Designing a minibinder against ClpS

The target is the ATP-dependent Clp protease adapter protein ClpS from Micrococcaceae.

Target sequence: MSVLTSHDPTAPRAAGPAPGEAVPGGATDTAVLERPREDLALDRPWNVVVWNDPVNLMSYVAYVFRTHFGYSESRAHRLMLEVHERGRSVVATGTREKAELHVGAMHGYGLWATLEQAED

Starting binder sequence: MPGMTLREFEALFRRFVRRSQEPLRILRAQGASARLIRSQKAFYRRKLERLKRLRREIRRRER

Here is the predicted structure of the unmutated complex.
């Protein structure tokens, strides 16, 4: 559950692969990679946020959460209630790339969704 | 839409469609991929088209 800390305008590979990736020449680990992927990994995940939408039925919203994320019926219902009652809910977390894919999928289901980085 | 008139639903949906533009600004500020930006734009356009159809339906029923 890594969070991207790419607020640095030039942060390398904010959405890149896991730490320790460099394969050739063993130059990857500590000595050559100078810095671990801490900027990428500062381990702050990205949140998938779904917002309340007056058009979508509550049962449909819960159905999407069950179907797309594989959540239990009770978890999907709770998340749907958060969306309805609080106006928004963090329904998933993950890497920047996974969160963007989920947000796009929510749009395909007709749900209003955005992403935001998990910490302050 | 339980207990809601068509006009009341239109007003709520219009407000929702207007508010759904704000995420585009946020996503751009976050450096979201071009694919995600296009997804948000397409989402907005679909909701806007739905709103236009709803307004035509209201006009038709009130004639």

Every structure and every change in binding described here is a computed prediction, not a measurement.

Does Q40Y make the starting design a better binder? Yes, it is predicted to. In the binder's second helix, Gln40 hydrogen bonds to the target's His107 and rests against it. Tyr40 lies against both His107 and Trp112 and hydrogen bonds to the latter. An aromatic ring with a polar tip plausibly suits these neighbours. The binder's Lys47 and Leu51 also reach the target's Val55, although Phe13 and Phe16 lose their contacts with the target's Val55 and Pro54, respectively. This design becomes the current lead.

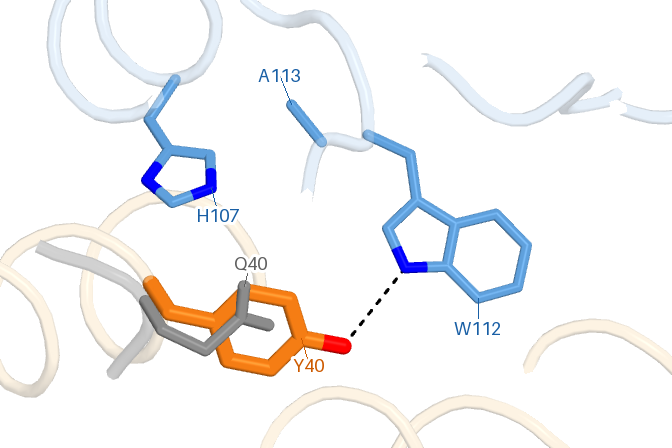
Q40Y, with the old side chain in gray, the new one in orange, and the target's His107, Trp112 and Ala113 in blue. Only one of the repeated predictions is pictured each time, with dashes for its possible hydrogen bonds; the text goes by what most predictions agree on, which may be fewer bonds.

What happens to binding when the current lead carries A32W+L36H? It is predicted to deteriorate sharply. Ala32, in the binder's connecting loop, only grazes the target's Arg96 and Glu100, while Leu36 in the second helix sits against the target's Glu100 and Val103. The variant cannot be placed reliably. Tryptophan may crowd the loop, or histidine may be too polar to replace leucine, but we cannot separate the effects. Neither swap is kept.

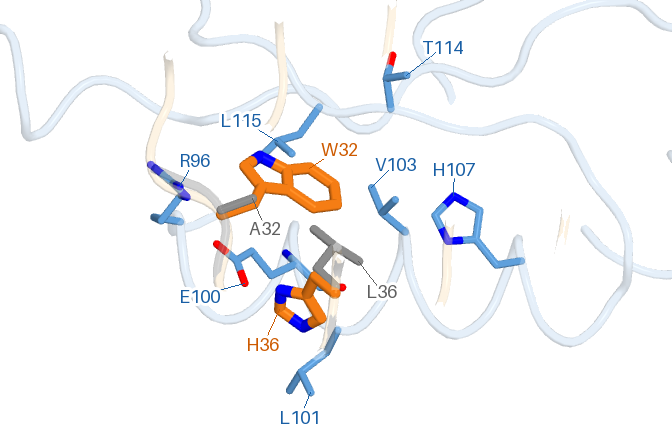
A32W+L36H laid onto the earlier pose, with target residues including Arg96, Glu100 and Val103.

Is the S20D+L51R design a stronger binder than the current lead? No, it is modelled as weaker, and is dropped. The binder's Ser20, in the first helix, skims the target's Trp112, and its Leu51, in the second, leans on the target's Pro54 and Val55. No dependable pose emerges after the swaps. Both put a charge beside largely nonpolar surface, so either could be responsible.

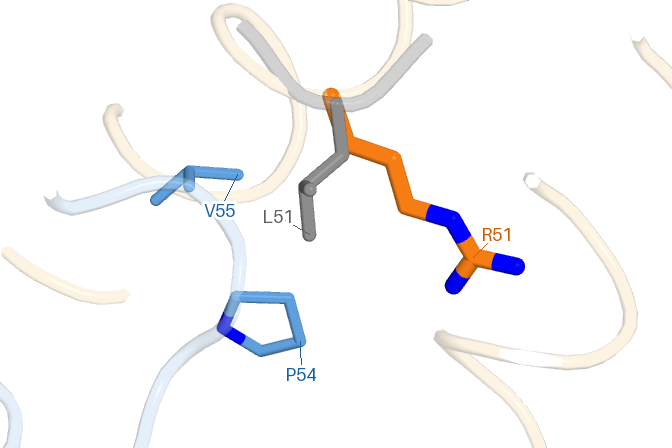
L51R beside the target's Pro54 and Val55.

Does S33F+L54V raise, lower or preserve binding? It greatly lowers predicted binding, so the current lead stays. Ser33 in the binder's loop hydrogen bonds to the target's Glu100, which a phenylalanine side chain cannot do. Leu54 in the second helix has only a glancing contact with the target's Val55, and valine is shorter. The hydrogen bond is a tempting explanation, but paired swaps and an uncertain pose leave the cause open.

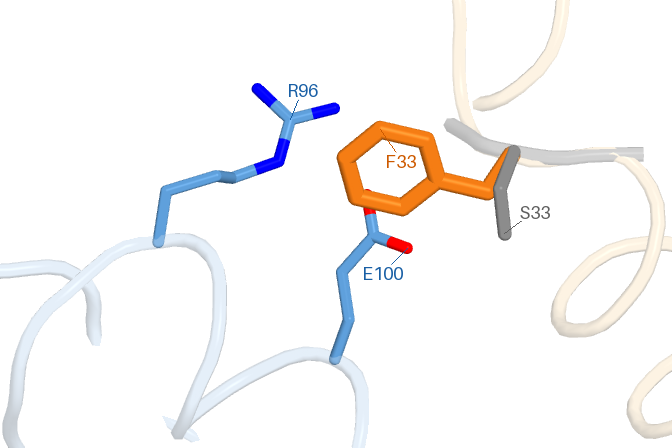
S33F laid onto the earlier pose, near the target's Arg96 and Glu100.

Would S20G compromise the binder's hold? Unlikely; the computed hold stays about the same. Glycine, like serine, just brushes the target's Trp112, and the binder's Ser33 regains a backbone hydrogen bond to the target's Glu100. The Ser20 side chain seems to contribute little in this setting. The swap is not carried forward.

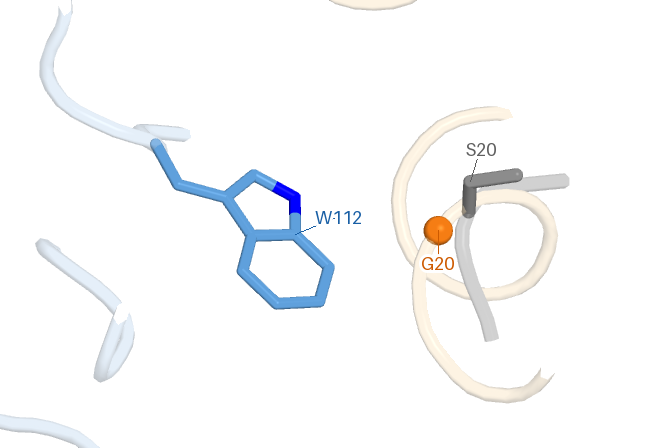
S20G next to the target's Trp112.

Suppose K47P were present. Would the binder become poorer? Yes, far poorer in the prediction. From the second helix, Lys47 forms a salt bridge with the target's Asp53, touches Val55, and hydrogen bonds to Asn56 and the backbone of Gly110. With proline, no trustworthy pose is found. Proline cannot make those polar contacts and, lacking a backbone amide hydrogen, may also distort the helix. Lysine stays.

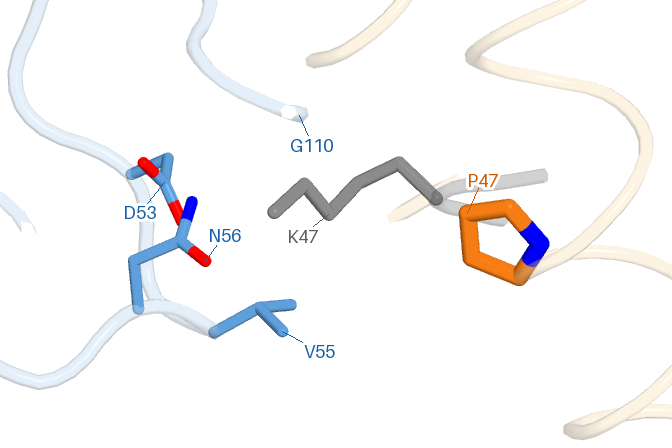
K47P with the target's Asp53, Val55, Asn56 and Gly110.

Does L27I+Y40R make a better binder? No, a much worse one is predicted, and both swaps are discarded. Leu27 in the binder's first helix meets the target's Leu115, and Tyr40 fits against the target's His107 and Trp112. The variant's placement is too uncertain to read contacts from. Trading the ring for a flexible, charged chain could spoil that fit, though isoleucine's different branching may matter too.

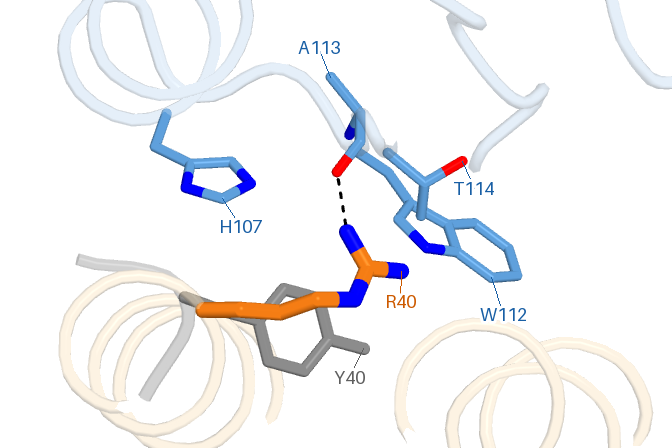
Y40R with the target's His107, Trp112, Ala113 and Thr114.

What happens to binding with E22R? It is expected to stay level. Glu22 in the binder's first helix has no lasting partner on the target, and Arg22 only just reaches the target's Trp51. The binder's Leu27 adds a contact with the target's Thr114. This peripheral position appears to accept either charge, and the current lead is unchanged.

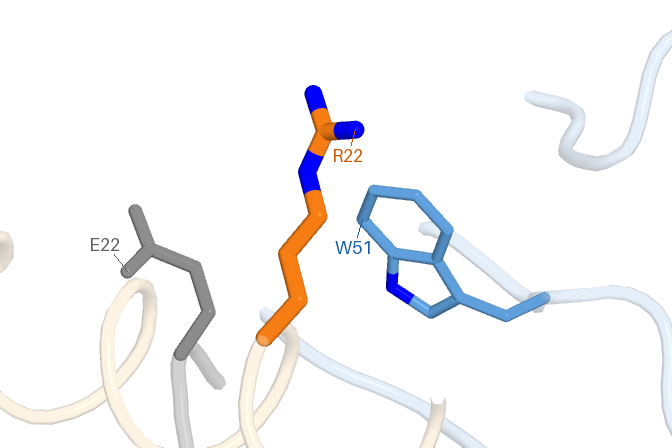
E22R near the target's Trp51.

Is the M1F design stronger than the current lead? Yes, it is computed to bind more strongly. Met1, at the binder's amino terminus, lies against the target's Pro54 and Val55, whereas Phe1 makes no consistent contact. The binder's Ser33 recovers its backbone hydrogen bond to the target's Glu100, but that also happened with S20G without benefit, so the contacts do not explain the gain. M1F joins Q40Y in the current lead.

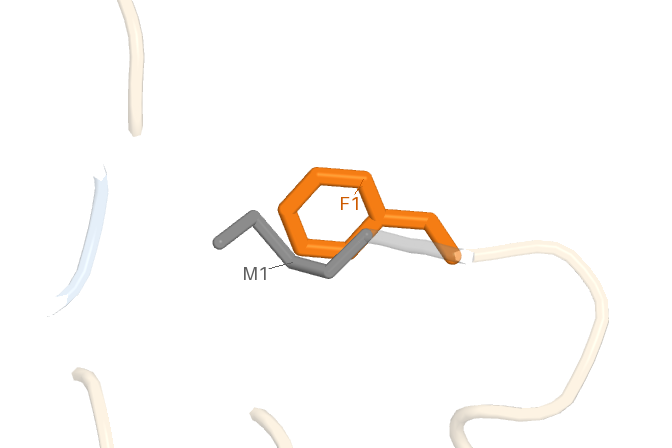
M1F, with the old binder laid onto the new pose and no target residue close enough to draw.

Does E22R+K47Q raise, lower or preserve binding? It raises predicted binding, and both swaps are kept. Neither new side chain holds the target steadily, and the salt bridge and hydrogen bonds of Lys47 disappear. Instead, the binder's first helix gains packing: Phe13 on the target's Val55, Phe16 on its Pro54, and Ser20 on its Trp112. That may outweigh polar contacts, which must compete with water. E22R alone made little difference, which points toward K47Q, though that comparison came before M1F.

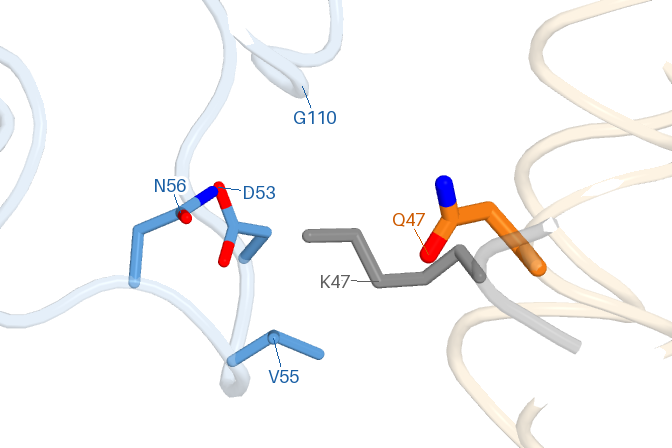
K47Q with the target's Asp53, Val55, Asn56 and Gly110.

Would R7P compromise the hold? Yes, the modelled hold weakens, and the swap is dropped. Neither arginine nor proline at this first-helix position engages the target consistently. Yet the binder's Phe13 and Phe16 come away from the target loop spanning Asp53 to Val55, while its Ile26 and Gln30 gain contacts elsewhere. Proline probably disturbs the helix that presents those rings.

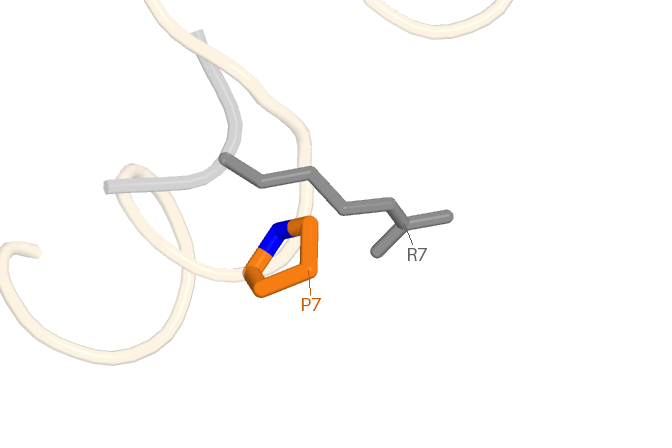
R7P, with the old binder laid onto the new pose and no target residue near enough to show.

Suppose F13K were present. Would this be a poorer binder? Yes, a far poorer one by prediction. Phe13 in the first helix rests on the target's Val55, and Lys13 finds no stable partner. The binder's Phe16 also leaves the target's Asp53 and Pro54, and Gln30 loses its hydrogen bond to the backbone of the target's Leu115. A charge here may unsettle the surrounding nonpolar packing. The current lead stands.

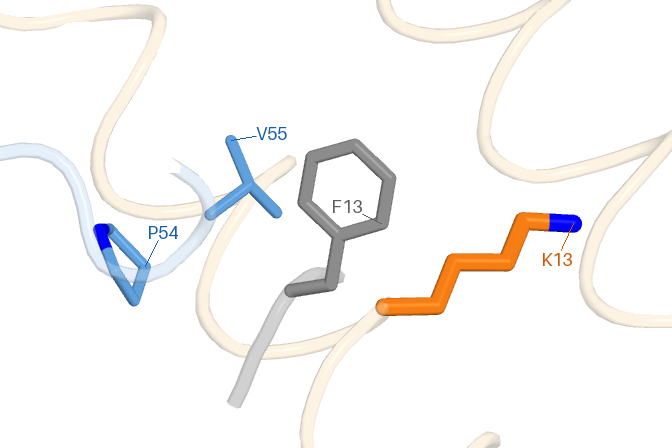
F13K beside the target's Pro54 and Val55.

Does S20G, made on the current lead as it now stands, give a better binder? No, a much worse one is predicted, and serine stays. Ser20 now sits against the target's Trp112, which glycine hardly reaches. The binder also loses contacts from Phe13, Phe16 and Gln30 to the target's Val55, Asp53 and Leu115, respectively. Lost packing and a more flexible helix are plausible causes. The same swap was neutral when serine only brushed Trp112, so a swap's effect can depend on the rest of the design.

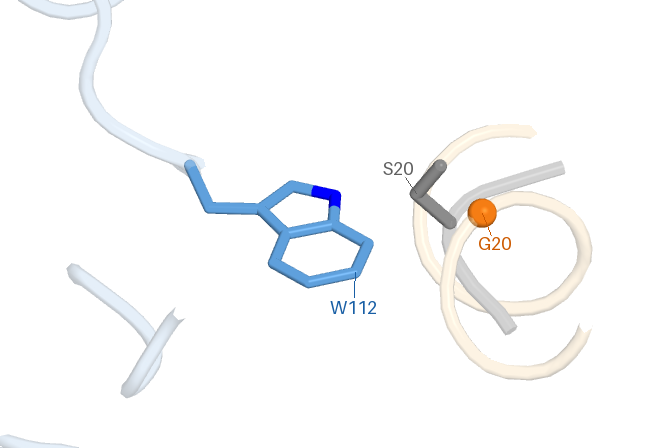
S20G and the target's Trp112.

What happens to binding when the binder carries Q47R? Computed binding deteriorates greatly. Where Gln47 has no regular partner, Arg47 forms a salt bridge with the target's Asp53, touches Val55 and hydrogen bonds to the Gly110 backbone. However, the binder's Phe13 and Phe16 lose their grip on the target's Asp53 to Val55 stretch. In this setting, a long cationic side chain may compete with the rings for the same loop. Glutamine is retained.

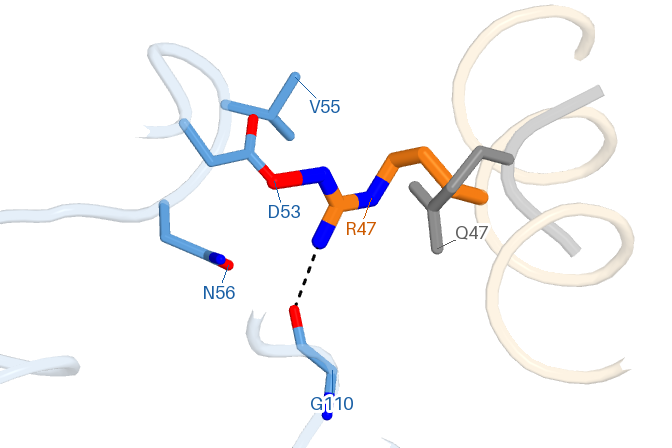
Q47R with the target's Asp53, Val55, Asn56 and Gly110.

Is the R19W design stronger than the current lead? No, it is predicted to be far weaker, and is set aside. Arg19 in the first helix lies against the target's Trp112. With Trp19 the binder shifts, and the new ring meets the target's Gly20 instead. Arginine's flexible chain and positive charge often suit an aromatic face, and a rigid indole may not fit the same space.

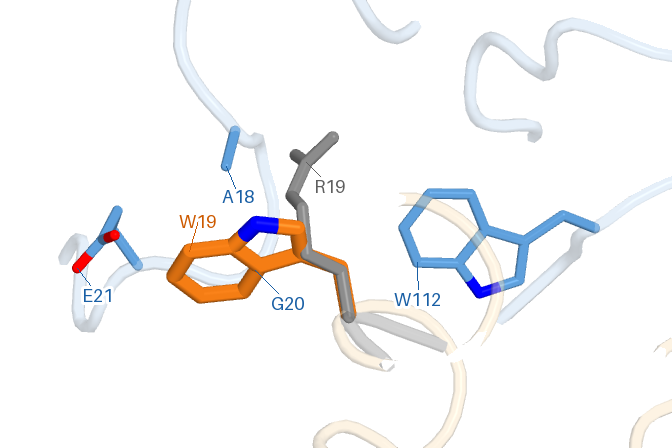
R19W, with the old binder laid onto the new pose and the target's Ala18, Gly20, Glu21 and Trp112.

Does F9Y+A32L raise, lower or preserve binding? It lowers modelled binding, so neither swap is kept. In the first helix, Tyr9 touches the target's Pro54 as Phe9 does. In the loop, Leu32 reaches the target's Leu115, whereas alanine grazes Arg96 and Glu100. Meanwhile, the target's Trp112 gains the binder's Arg22 but loses Arg19 and the hydrogen bond from Tyr40. That rearrangement may be the cost, though we cannot assign it to either swap.

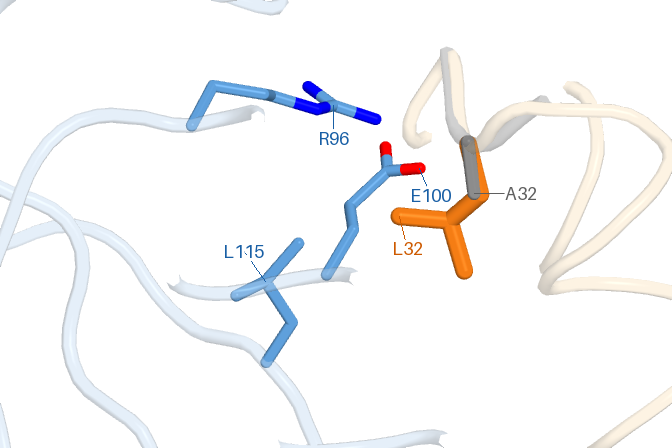
A32L, with the old binder laid onto the new pose and the target's Arg96, Glu100 and Leu115.

Would F16K+Q30N compromise the hold? Yes, it is expected to, and the current lead remains. Both swaps lie in the first helix. Lys16 keeps phenylalanine's contacts with the target's Asp53, Pro54 and Trp112, adding Val55, a salt bridge to Asp53 and a hydrogen bond to the Gly110 backbone. Asn30 still bonds to the target's Leu115 backbone but loses the backbone hydrogen bond to Arg96. The binder's Ser20 also leaves the target's Trp112, and its Ser39 stops bonding to the target's His107. Burying lysine's charge may cost more than the new bonds repay, but Q30N could share the blame.

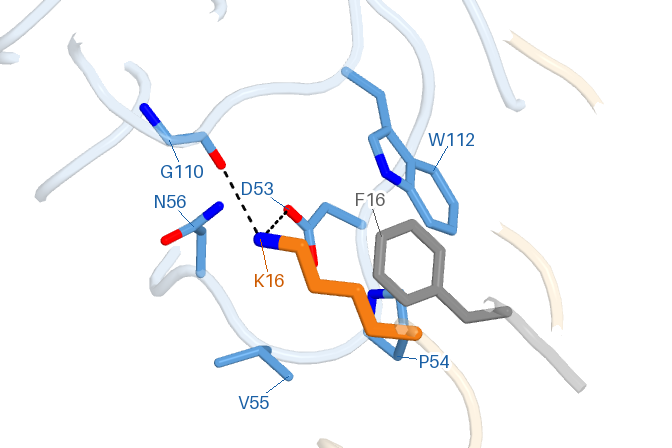
F16K among target residues including Asp53, Pro54, Gly110 and Trp112.

Suppose F13I+F43A were present. Would the binder become poorer? No, it is predicted to become better, and both swaps are kept. Ile13 gives up phenylalanine's contact with the target's Val55. In the second helix, Phe43 spans the target's His107, Gly110, Leu111 and Trp112, while Ala43 touches only His107. The binder repositions, bringing Phe16 onto the target's Val55, Arg22 onto its Trp51, and Arg19 into a hydrogen bond with its Asn52 backbone. Less bulk may allow a better seating, although neither swap is tested alone. Unlike lysine, isoleucine also keeps position 13 nonpolar.

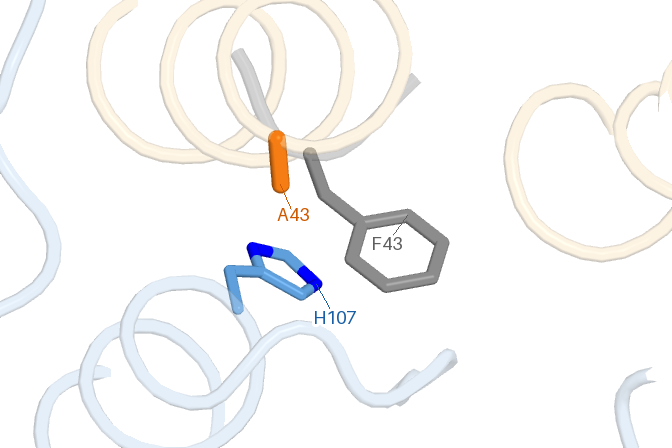
F43A beside the target's His107, with the old binder laid onto the new pose.

This last design is the best overall. It carries M1F+F13I+E22R+Q40Y+F43A+K47Q, has a confidently modelled interface, and is predicted to bind far better than the start.

Final binder sequence: FPGMTLREFEALIRRFVRRSQRPLRILRAQGASARLIRSYKAAYRRQLERLKRLRREIRRRER

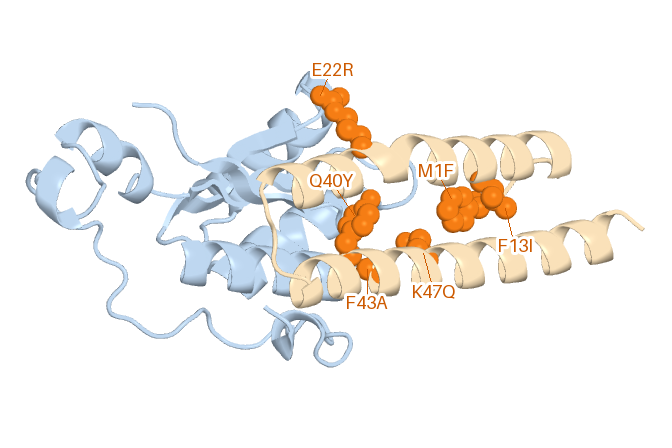
The whole final complex, with the target in pale blue, the binder in pale orange, and side chains that differ from the start as orange spheres.

So what does ClpS want from a binder? The predictions favor close packing around the target's His107 and Trp112. Tyrosine at binder position 40 meets both, while Arg19, Ser20 and Pro23 surround the tryptophan and Ser39 hydrogen bonds to the histidine. Single swaps support Tyr40, Arg19 and Ser20 most directly. The predictions also favor nonpolar cover for the target's Pro54 and Val55, supplied by the binder's Leu12, Phe16 and Leu51. Around these patches, the binder's Arg22, Ile26 and Leu27 cover the target's Trp51 and Thr114, its Leu36 rests by the target's Val103, and its Gln30 and Gly31 make backbone hydrogen bonds to the target's Arg96.

On evidence that comes partly from paired swaps, the predictions prefer a nonpolar residue at binder position 13, small ones at 32 and 43, and neutral glutamine at 47. They disfavor proline at helix positions 7 and 47, tryptophan at 19, glycine at 20 once that position is packed, and new positive charges facing the target's Asp53 to Val55 loop. Even when such a charge forms a salt bridge, the designs that keep nonpolar packing on that loop are predicted to bind better.